Mutating a minibinder against a Succinivibrio nuclease domain protein

A tyrosine projecting from a β-strand, able both to pack through its ring and to hydrogen-bond through its hydroxyl, marked the binding site on the target, a PD-(D/E)XK nuclease domain-containing protein from Succinivibrio. All structures and binding effects described here were computed, and none was measured.

Target sequence: GDGYADIVFKNADENKAVVIEIKSSASDDDFLQDTKAALEQIEKNRYYEPFLKKVNIKTIYCYAISFYKKDCYIEVKKVK

Starting 71-residue minibinder: QPVERYRFKDGELTDENGEPVVPPDALRDFAELRQYAREGKLVVRARDPRRRRLERLVGFVLARRAERERQ

Backbone model:
């Protein structure tokens, strides 16, 4: 991340917003450390903030995903 | 709100204890992500390598889900 979320979208019903931050880990031992850093980045930069006050957005999910080779680790947090 | 944790390894999605999971609601967005990417409806700031990795993960998850549903 460089101050912007990697992916942001709304679902088809436009009542959910999704924020995704992606990392690359040096090994699968680093997965949790890296996804925690991605979640902290989302929270620090408040990528979901534009959706917090929108009446129609009932749910906001934040995904932190870190890849190592063909494997990955996923943390997901609901913030609204 | 609790953080949910999943691992994708060797083509299989599991919880943090290594137990196979049916794709939970928290991962349901991956199906929509793939469709929206094809339709150009994403607000995307990811650099191409990161987007391609995510699309690959989504493809693996959806294929594995379809295989389980046929069993």
């Amino acid at each position: 991340g460089d101050g912007y979320a990697d992916i942001v979208f709304k679902n088809a019903d436009e009542n959910k917003a999704v924020v995704i931050e992606i990392k690359s880990s040096a090994s699968d031992d680093d997965f949790l450390q890296d996804t925690k850093a991605a979640l902290e980045q989302i929270e620090k930069n408040r990528y979901y903030e534009p959706f917090l006050k929108k009446v129609n957005i009932k749910t906001i999910y934040c995904y932190a995903i870190s890849f190592y080779k063909k494997d990955c680790y996923i943390e997901v947090k609901k913030v609204k | 709100q609790p953080v949910e944790r999943y691992r994708f390894k060797d083509g299989e999605l599991t919880d943090e204890n290594g137990e196979p999971v049916v794709p939970p609601d928290a991962l349901r967005d991956f199906a929509e992500l793939r469709q929206y990417a094809r339709e150009g409806k994403l607000v995307v700031r990811a650099r191409d390598p990161r987007r391609r990795r995510l699309e690959r993960l989504v493809g693996f998850v959806l294929a594995r889900r379809a295989e389980r549903e046929r069993q």

In the starting model, the binder's first helix lay over that residue, target Tyr63. Its first strand paired with the target strand running from Cys72 to Val76, the loop between its helices paired with target Asp6 and Val8, and its second helix covered target Ile22 and Phe67. Each mutant was made from the best design so far, called the working design, and compared with it. Residues belong to the binder unless assigned to the target.

1. Glu32 to Thr in the first helix and Leu57 to Thr in the second left predicted binding about unchanged, and neither was kept. Position 32 left target Asn11, while the shorter Thr57 retained target Phe67 but lost Ile65 and Cys72. New packing elsewhere, including Phe30 against target Ile20, may have compensated.

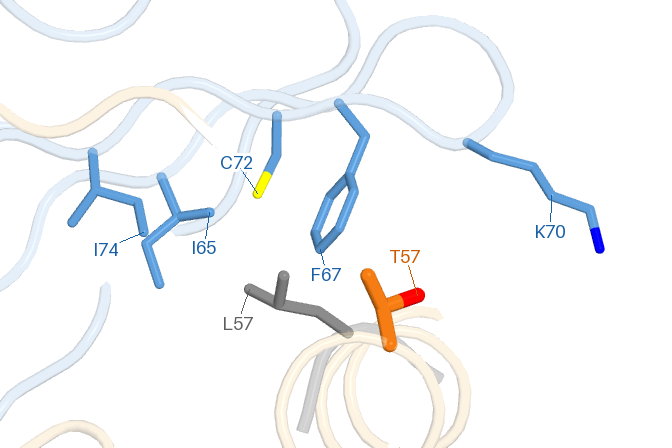
Leu57 to Thr, with the old side chain gray, the new one orange, and target residues including Ile65, Phe67 and Cys72 blue. Here and below, any dashes link polar atoms that lie close in one sampled model; the text follows the consensus of the predictions, so the two can differ.

2. With Lys9 to Asn in the first strand and Leu27 to Trp in the first helix, the mutant was predicted to bind more weakly and was dropped. Asn9 still touched target Asp71, but Trp27 lost leucine's contact with target Tyr63, perhaps because the indole did not fit. The backbone bond between Val43 and target Val8 also disappeared.

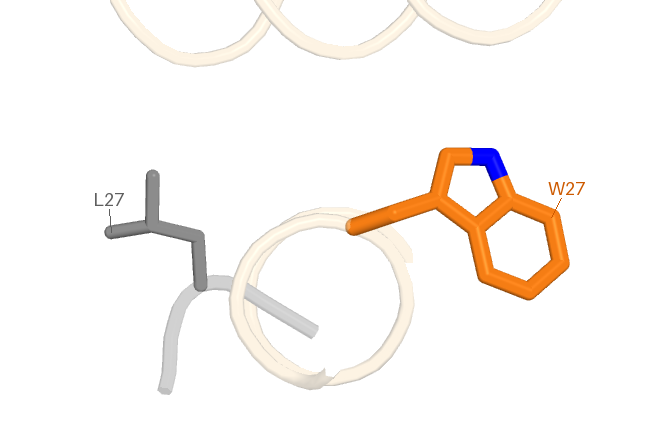
Leu27 to Trp, with the earlier binder superimposed on the new pose.

3. Phe8 to Val in the first strand and Asp10 to Gln in the following loop made no appreciable difference to predicted binding and were not adopted. Backbone hydrogen bonds to target Cys72 and Asp71 survived, as main-chain bonds often do. Removing the negative charge beside target Asp71 brought no evident benefit.

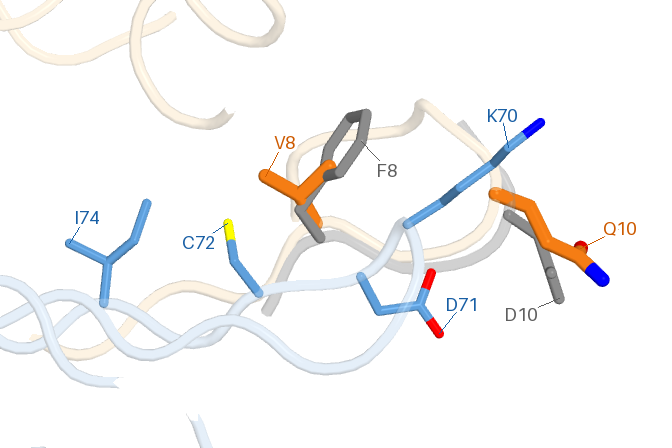
Phe8 to Val and Asp10 to Gln, with target Asp71, Cys72 and Ile74.

4. Ala46 to Gln in the loop between the helices, with Arg50 to Asn in the second helix, also left predicted binding level, so the working design stood. A backbone bond and a salt bridge to target Asp6 were lost. In possible compensation, Gln46 rested against target Ile22 and Asn50 hydrogen-bonded to target Ser24.

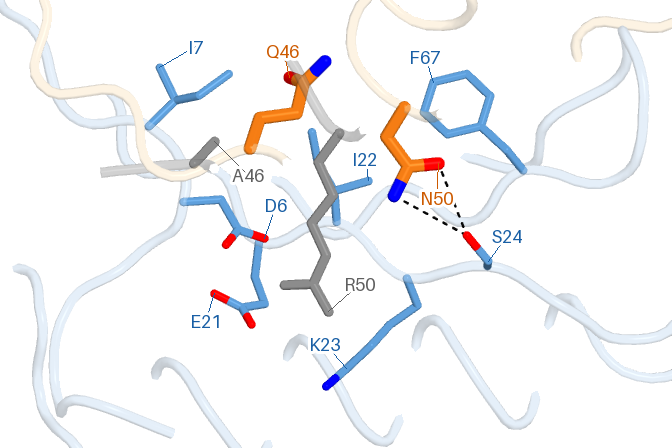
Ala46 to Gln and Arg50 to Asn, with target Asp6, Ile22 and Ser24.

5. Val3 to Phe near the amino terminus and Arg50 to His reduced predicted binding and were discarded. Phe3 kept target Leu39 and Lys77 but lost Glu75. His50 gave up the salt bridge to target Asp6 and bonded to target Ser24, which Arg53 released. Since the Asn50 mutant had tolerated losing that bridge, charge alone seemed an insufficient explanation.

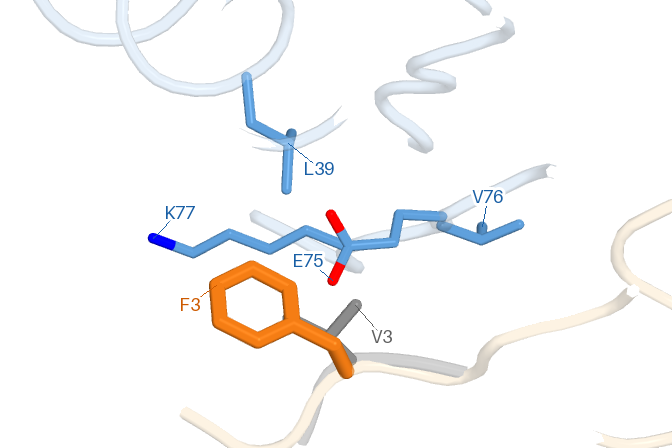
Val3 to Phe, with target Leu39, Glu75 and Lys77.

6. The mutant carrying Val44 to Thr in the loop between the helices and Leu54 to Ile in the second helix was predicted to bind more tightly, and became the working design. Valine had only grazed the target, whereas threonine, similar in shape but bearing a hydroxyl, hydrogen-bonded to the backbone of target Asp6. Position 54 shifted from target Ile20 and Ile22 to Phe67, and Asp25 engaged target Tyr61. Either mutation could have supplied the gain.

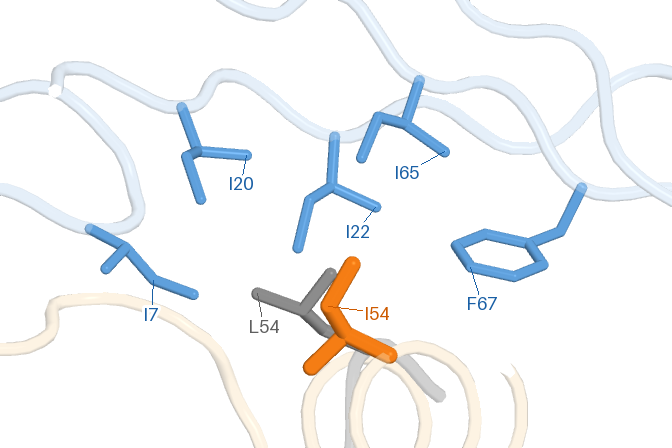
Leu54 to Ile, with target Ile20, Ile22 and Phe67.

7. After Phe8 to Leu and, in the first helix, Arg28 to Glu, the modelled interface deteriorated, and the pair was set aside. Local contacts did not explain this: Leu8 held target Cys72 as before, and neither residue at position 28 made a lasting contact. Elsewhere, Asp25 lost its hydrogen bond to target Tyr61.

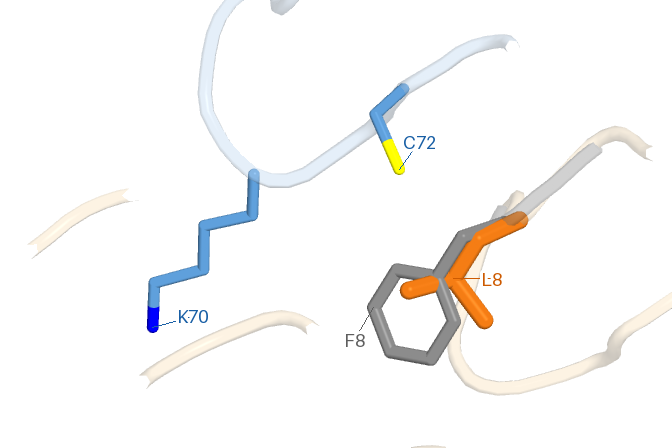
Phe8 to Leu, with target Lys70 and Cys72.

8. Arg5 to Trp in the first strand and Glu32 to Gln gave a mutant expected to be a much weaker binder, which was rejected. Arg5 had lain against target Tyr73 and formed a salt bridge with Glu75, while Glu32 had touched target Phe9, Asn11 and Ala12. The mutant could not be placed reliably on the target, leaving the cause uncertain.

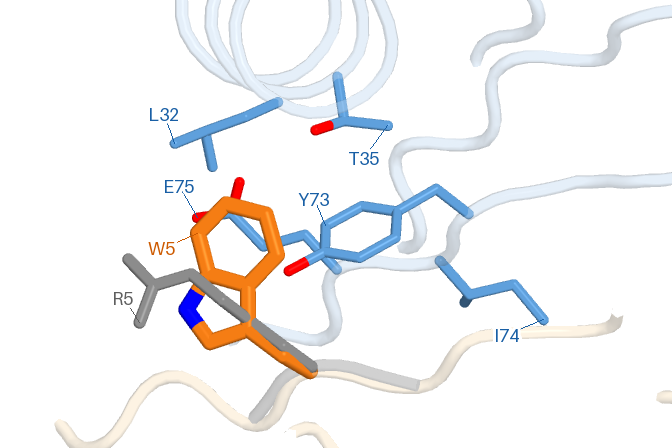
Arg5 to Trp, with target Leu32, Tyr73 and Glu75.

9. Lys9 to Tyr, together with Arg53 to Tyr in the second helix, greatly reduced predicted binding, and neither was retained. Tyr9 added target Phe31 to its contact with Asp71. Tyr53 stayed on target Phe67 and reached Lys69, but lost the hydrogen bond to Ser24. The rings may have suited these partly polar surroundings poorly, although the contacts hardly explained so large a decline.

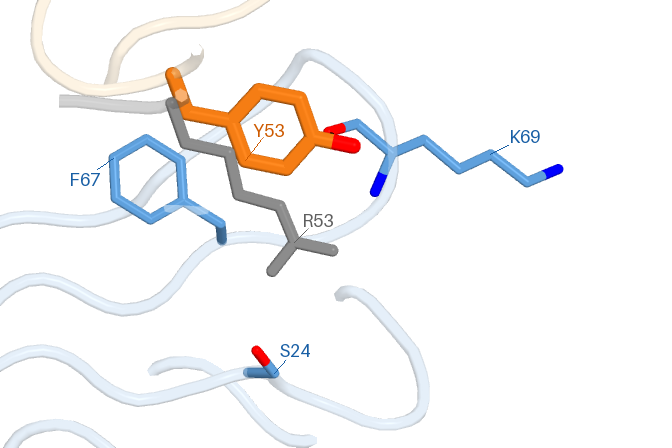
Arg53 to Tyr, with target Ser24, Phe67 and Lys69.

10. With Asp25 to Gln in the first helix and Arg45 to Ala in the loop beyond it, predicted binding was reduced, and the working design stayed. Gln25 abandoned target Tyr61. Ala45 lost arginine's hydrogen bond to target Tyr4, along with its salt bridge and backbone pairing to target Asp6. Asp29 also left target Val18 and Tyr63, so either region could have been responsible.

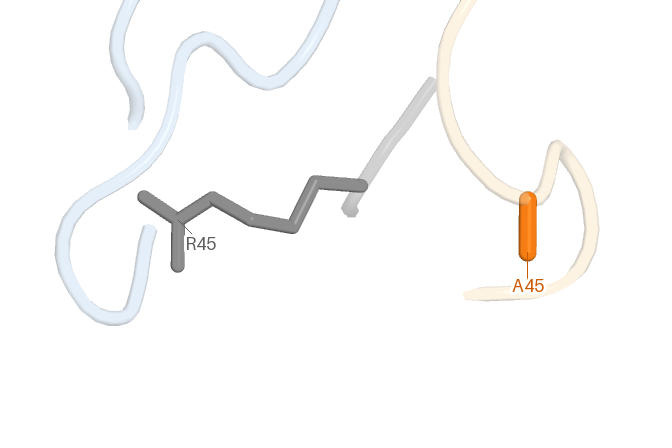
Arg45 to Ala, with the earlier binder superimposed on the new pose.

11. The combination of Arg45 to Ile and Arg50 to His was predicted to bind more weakly and went no further. Ile45 exchanged polar bonds to target Tyr4 and Asp6 for packing against target Ile7. His50 still touched target Ile22 but no longer bonded to its backbone. Nonpolar contact may have been a poor substitute here.

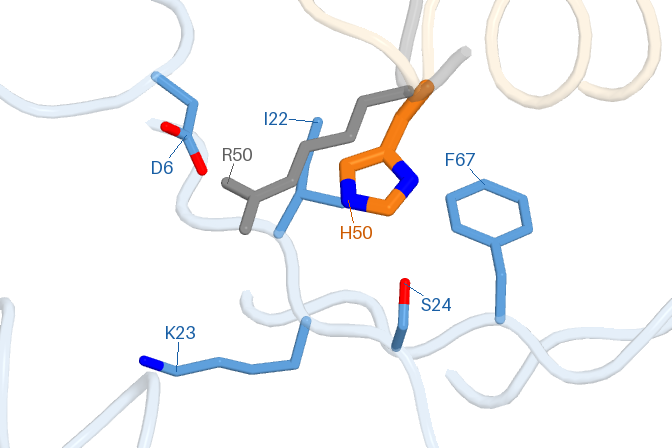
Arg50 to His, with target Asp6, Ile22 and Ser24.

12. Phe8 to Met and Arg53 to Pro caused the modelled interface to deteriorate sharply, and both were discarded. Met8 preserved the contacts with target Cys72, whereas Pro53 lost target Ser24 and Phe67. Proline lacks the amide hydrogen that helical bonding requires, making it the likelier cause, though it was not tested alone.

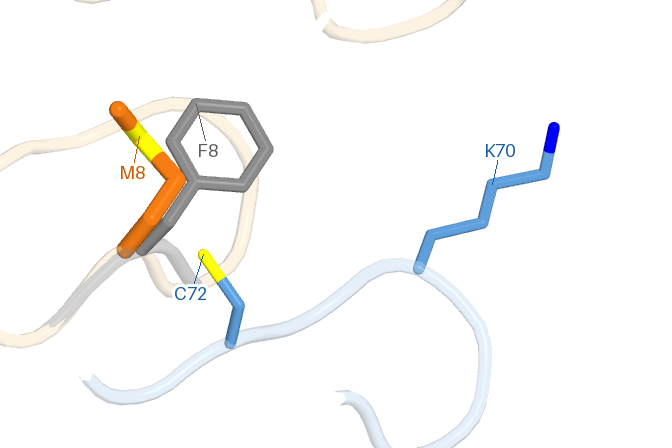
Phe8 to Met, with target Lys70 and Cys72.

13. Ala26 to Met and Asp29 to Asn, both in the first helix, improved predicted binding and entered the working design. The longer, flexible methionine kept target Tyr63 and reached Ile74, plausibly covering more hydrophobic surface. Asn29 replaced the salt bridge to target Lys16 with a hydrogen bond while retaining target Val18 and Tyr63, and Glu32 took over the bridge. The two contributions could not be separated.

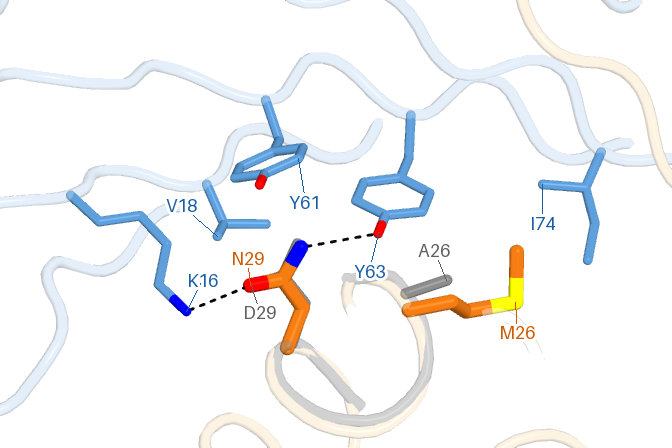
Ala26 to Met and Asp29 to Asn, with target Lys16, Tyr63 and Ile74.

14. Phe8 to Leu, paired with Arg50 to Lys, was expected to give a stronger binder, and both were carried forward. Leu8 met target Cys72 just as phenylalanine had. Lys50 kept the salt bridge to target Asp6 and the packing against Ile22, and added a hydrogen bond to the latter's backbone. Phe30 also regained target Tyr63. Lysine seemed the likelier contributor, since Leu8 had previously appeared in a mutant with reduced predicted binding.

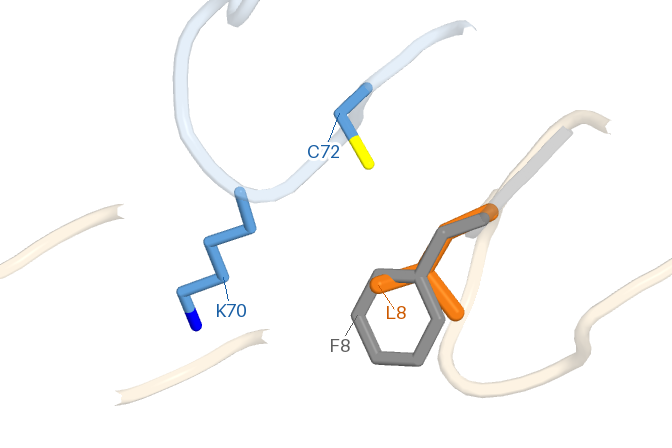
Phe8 to Leu, with target Lys70 and Cys72.

15. Tyr6 to Phe and Leu8 to Phe, both in the first strand, left predicted binding essentially unchanged and were not kept. The ring at position 6 moved from target Ile74 to Val76, but both positions preserved their backbone pairing. That phenylalanine could return without evident cost supported crediting Lys50 for the preceding gain.

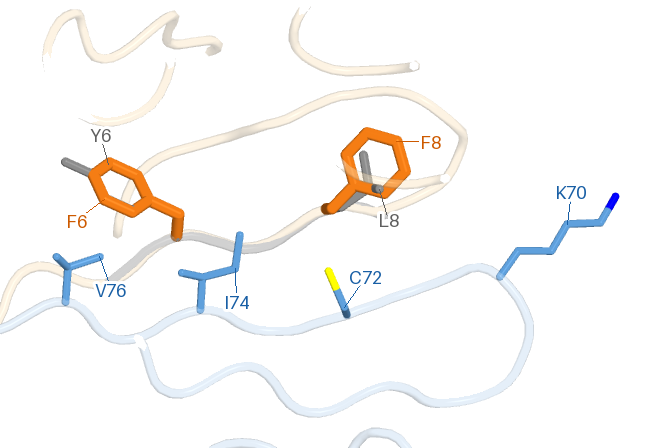
Tyr6 to Phe and Leu8 to Phe, with target Cys72, Ile74 and Val76.

16. With Gln1 to Asn at the amino terminus and Leu8 to Ile, the mutant was predicted to bind about as tightly, so the working design remained. Asn1 stayed against target Lys78 and added a hydrogen bond to its backbone, while Ile8 kept target Cys72. A bond at a mobile chain end may be worth little, and Met26 meanwhile lost target Tyr63.

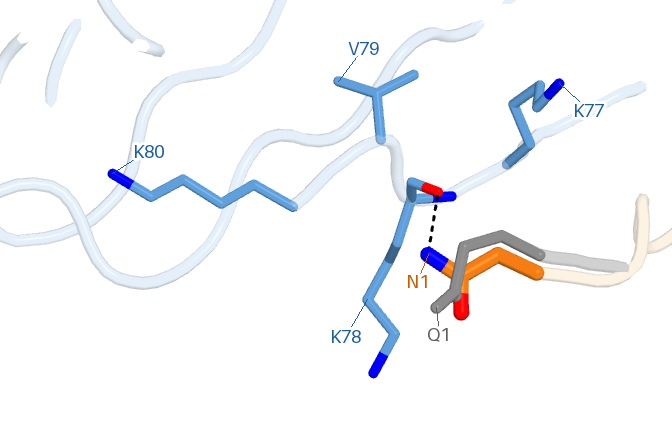
Gln1 to Asn, with target Lys77, Lys78 and Val79.

17. Arg28 to Glu and Arg53 to Gln had little net effect on predicted binding and were passed over. Glu28 formed a salt bridge with target Lys16, which arginine had merely brushed. Gln53 kept target Phe67 but lost the hydrogen bond to Ser24, suggesting that this bond was dispensable or that the new bridge offset its loss.

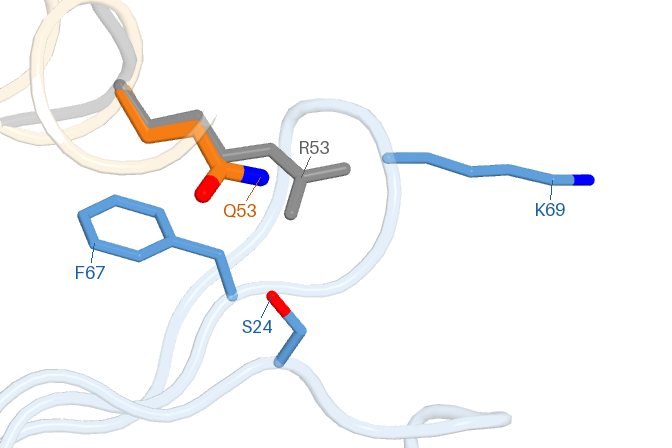
Arg53 to Gln, with target Ser24, Phe67 and Lys69.

18. Leu13 to Ile in the second strand and Met26 to Ala produced a mutant predicted to bind far more weakly, which was dropped. Position 13 lost its faint contact with target Ile74, and Ala26 neither reached that residue nor did more than graze target Tyr63. This suggested that methionine's reach mattered, although the β-branched Ile13 might also have disturbed the binder's own packing.

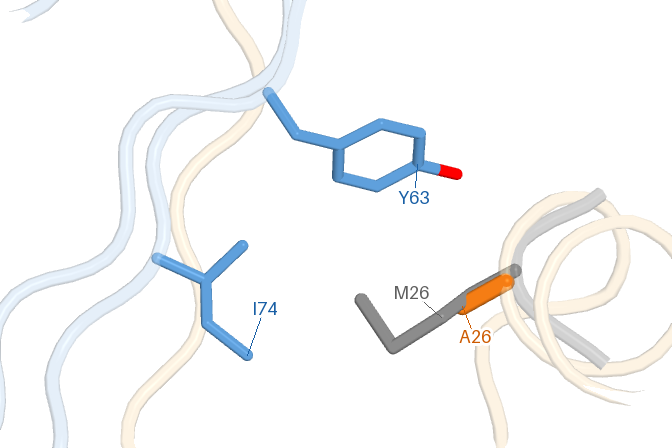
Met26 to Ala, with target Tyr63 and Ile74.

19. Following Arg5 to Ile and Glu32 to Ser, predicted binding was about the same, and neither was adopted. Ile5 lay against target Tyr73 and Glu75 without the salt bridge. Ser32 traded its predecessor's bridge to target Lys16 for contacts with target Phe9 and Asn11. Both charges thus appeared dispensable, making tryptophan's bulk a possible explanation for mutant 8.

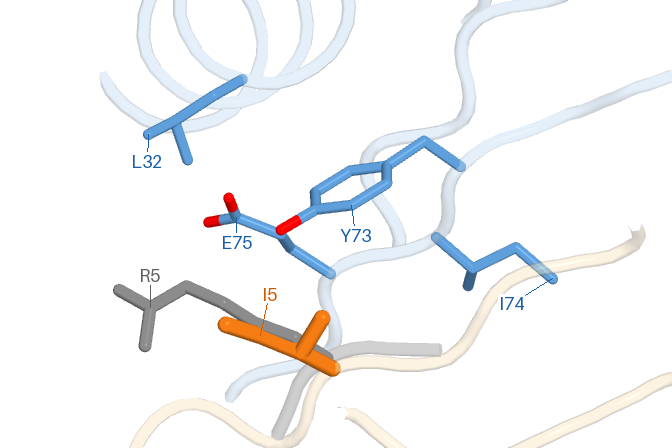
Arg5 to Ile, with target Leu32, Tyr73 and Glu75.

The best design overall was mutant 14, which carried Phe8 to Leu, Ala26 to Met, Asp29 to Asn, Val44 to Thr, Arg50 to Lys and Leu54 to Ile. It was predicted to bind far more tightly than the starting design, and its interface was modelled with confidence.

Final sequence: QPVERYRLKDGELTDENGEPVVPPDMLRNFAELRQYAREGKLVTRARDPKRRRIERLVGFVLARRAERERQ

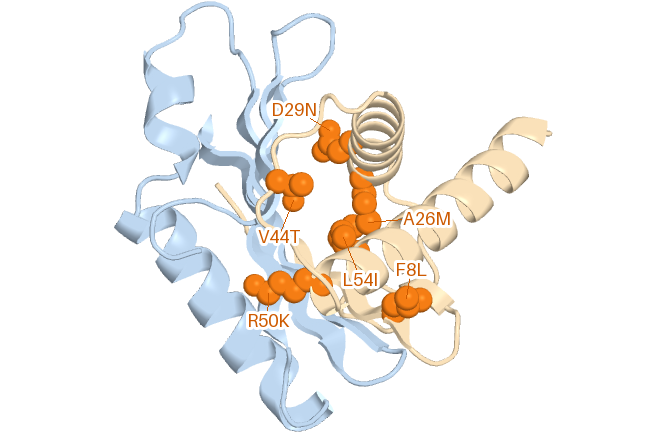
The final complex, with the target pale blue, the binder pale orange, and side chains that differ from the start as orange spheres.

The predictions favored a binder that paired its backbone with two target strands, through positions 4, 6 and 8 on one side and 43, 45 and 46 on the other. Position 8 accepted several hydrophobic side chains. Over target Tyr63 and Ile74, the preferred combination was a long, flexible hydrophobic residue at 26 and a hydrogen-bonding amide at 29, while Leu33 and Tyr36 covered target Phe9. Around target Asp6, it was a small hydroxyl-bearing residue at 44, arginine at 45 and lysine at 50. Aliphatic residues at 54 and 57 covered target Ile22, Ile65 and Phe67, and a flexible polar residue suited 53.

Because mutations came in pairs, these individual preferences remained inferences. With that caution, the predictions argued against large aromatics at 3, 5, 9, 27 and 53, histidine at 50, proline in the second helix, shortening Met26, and giving up the polar contacts of Asp25 and Arg45.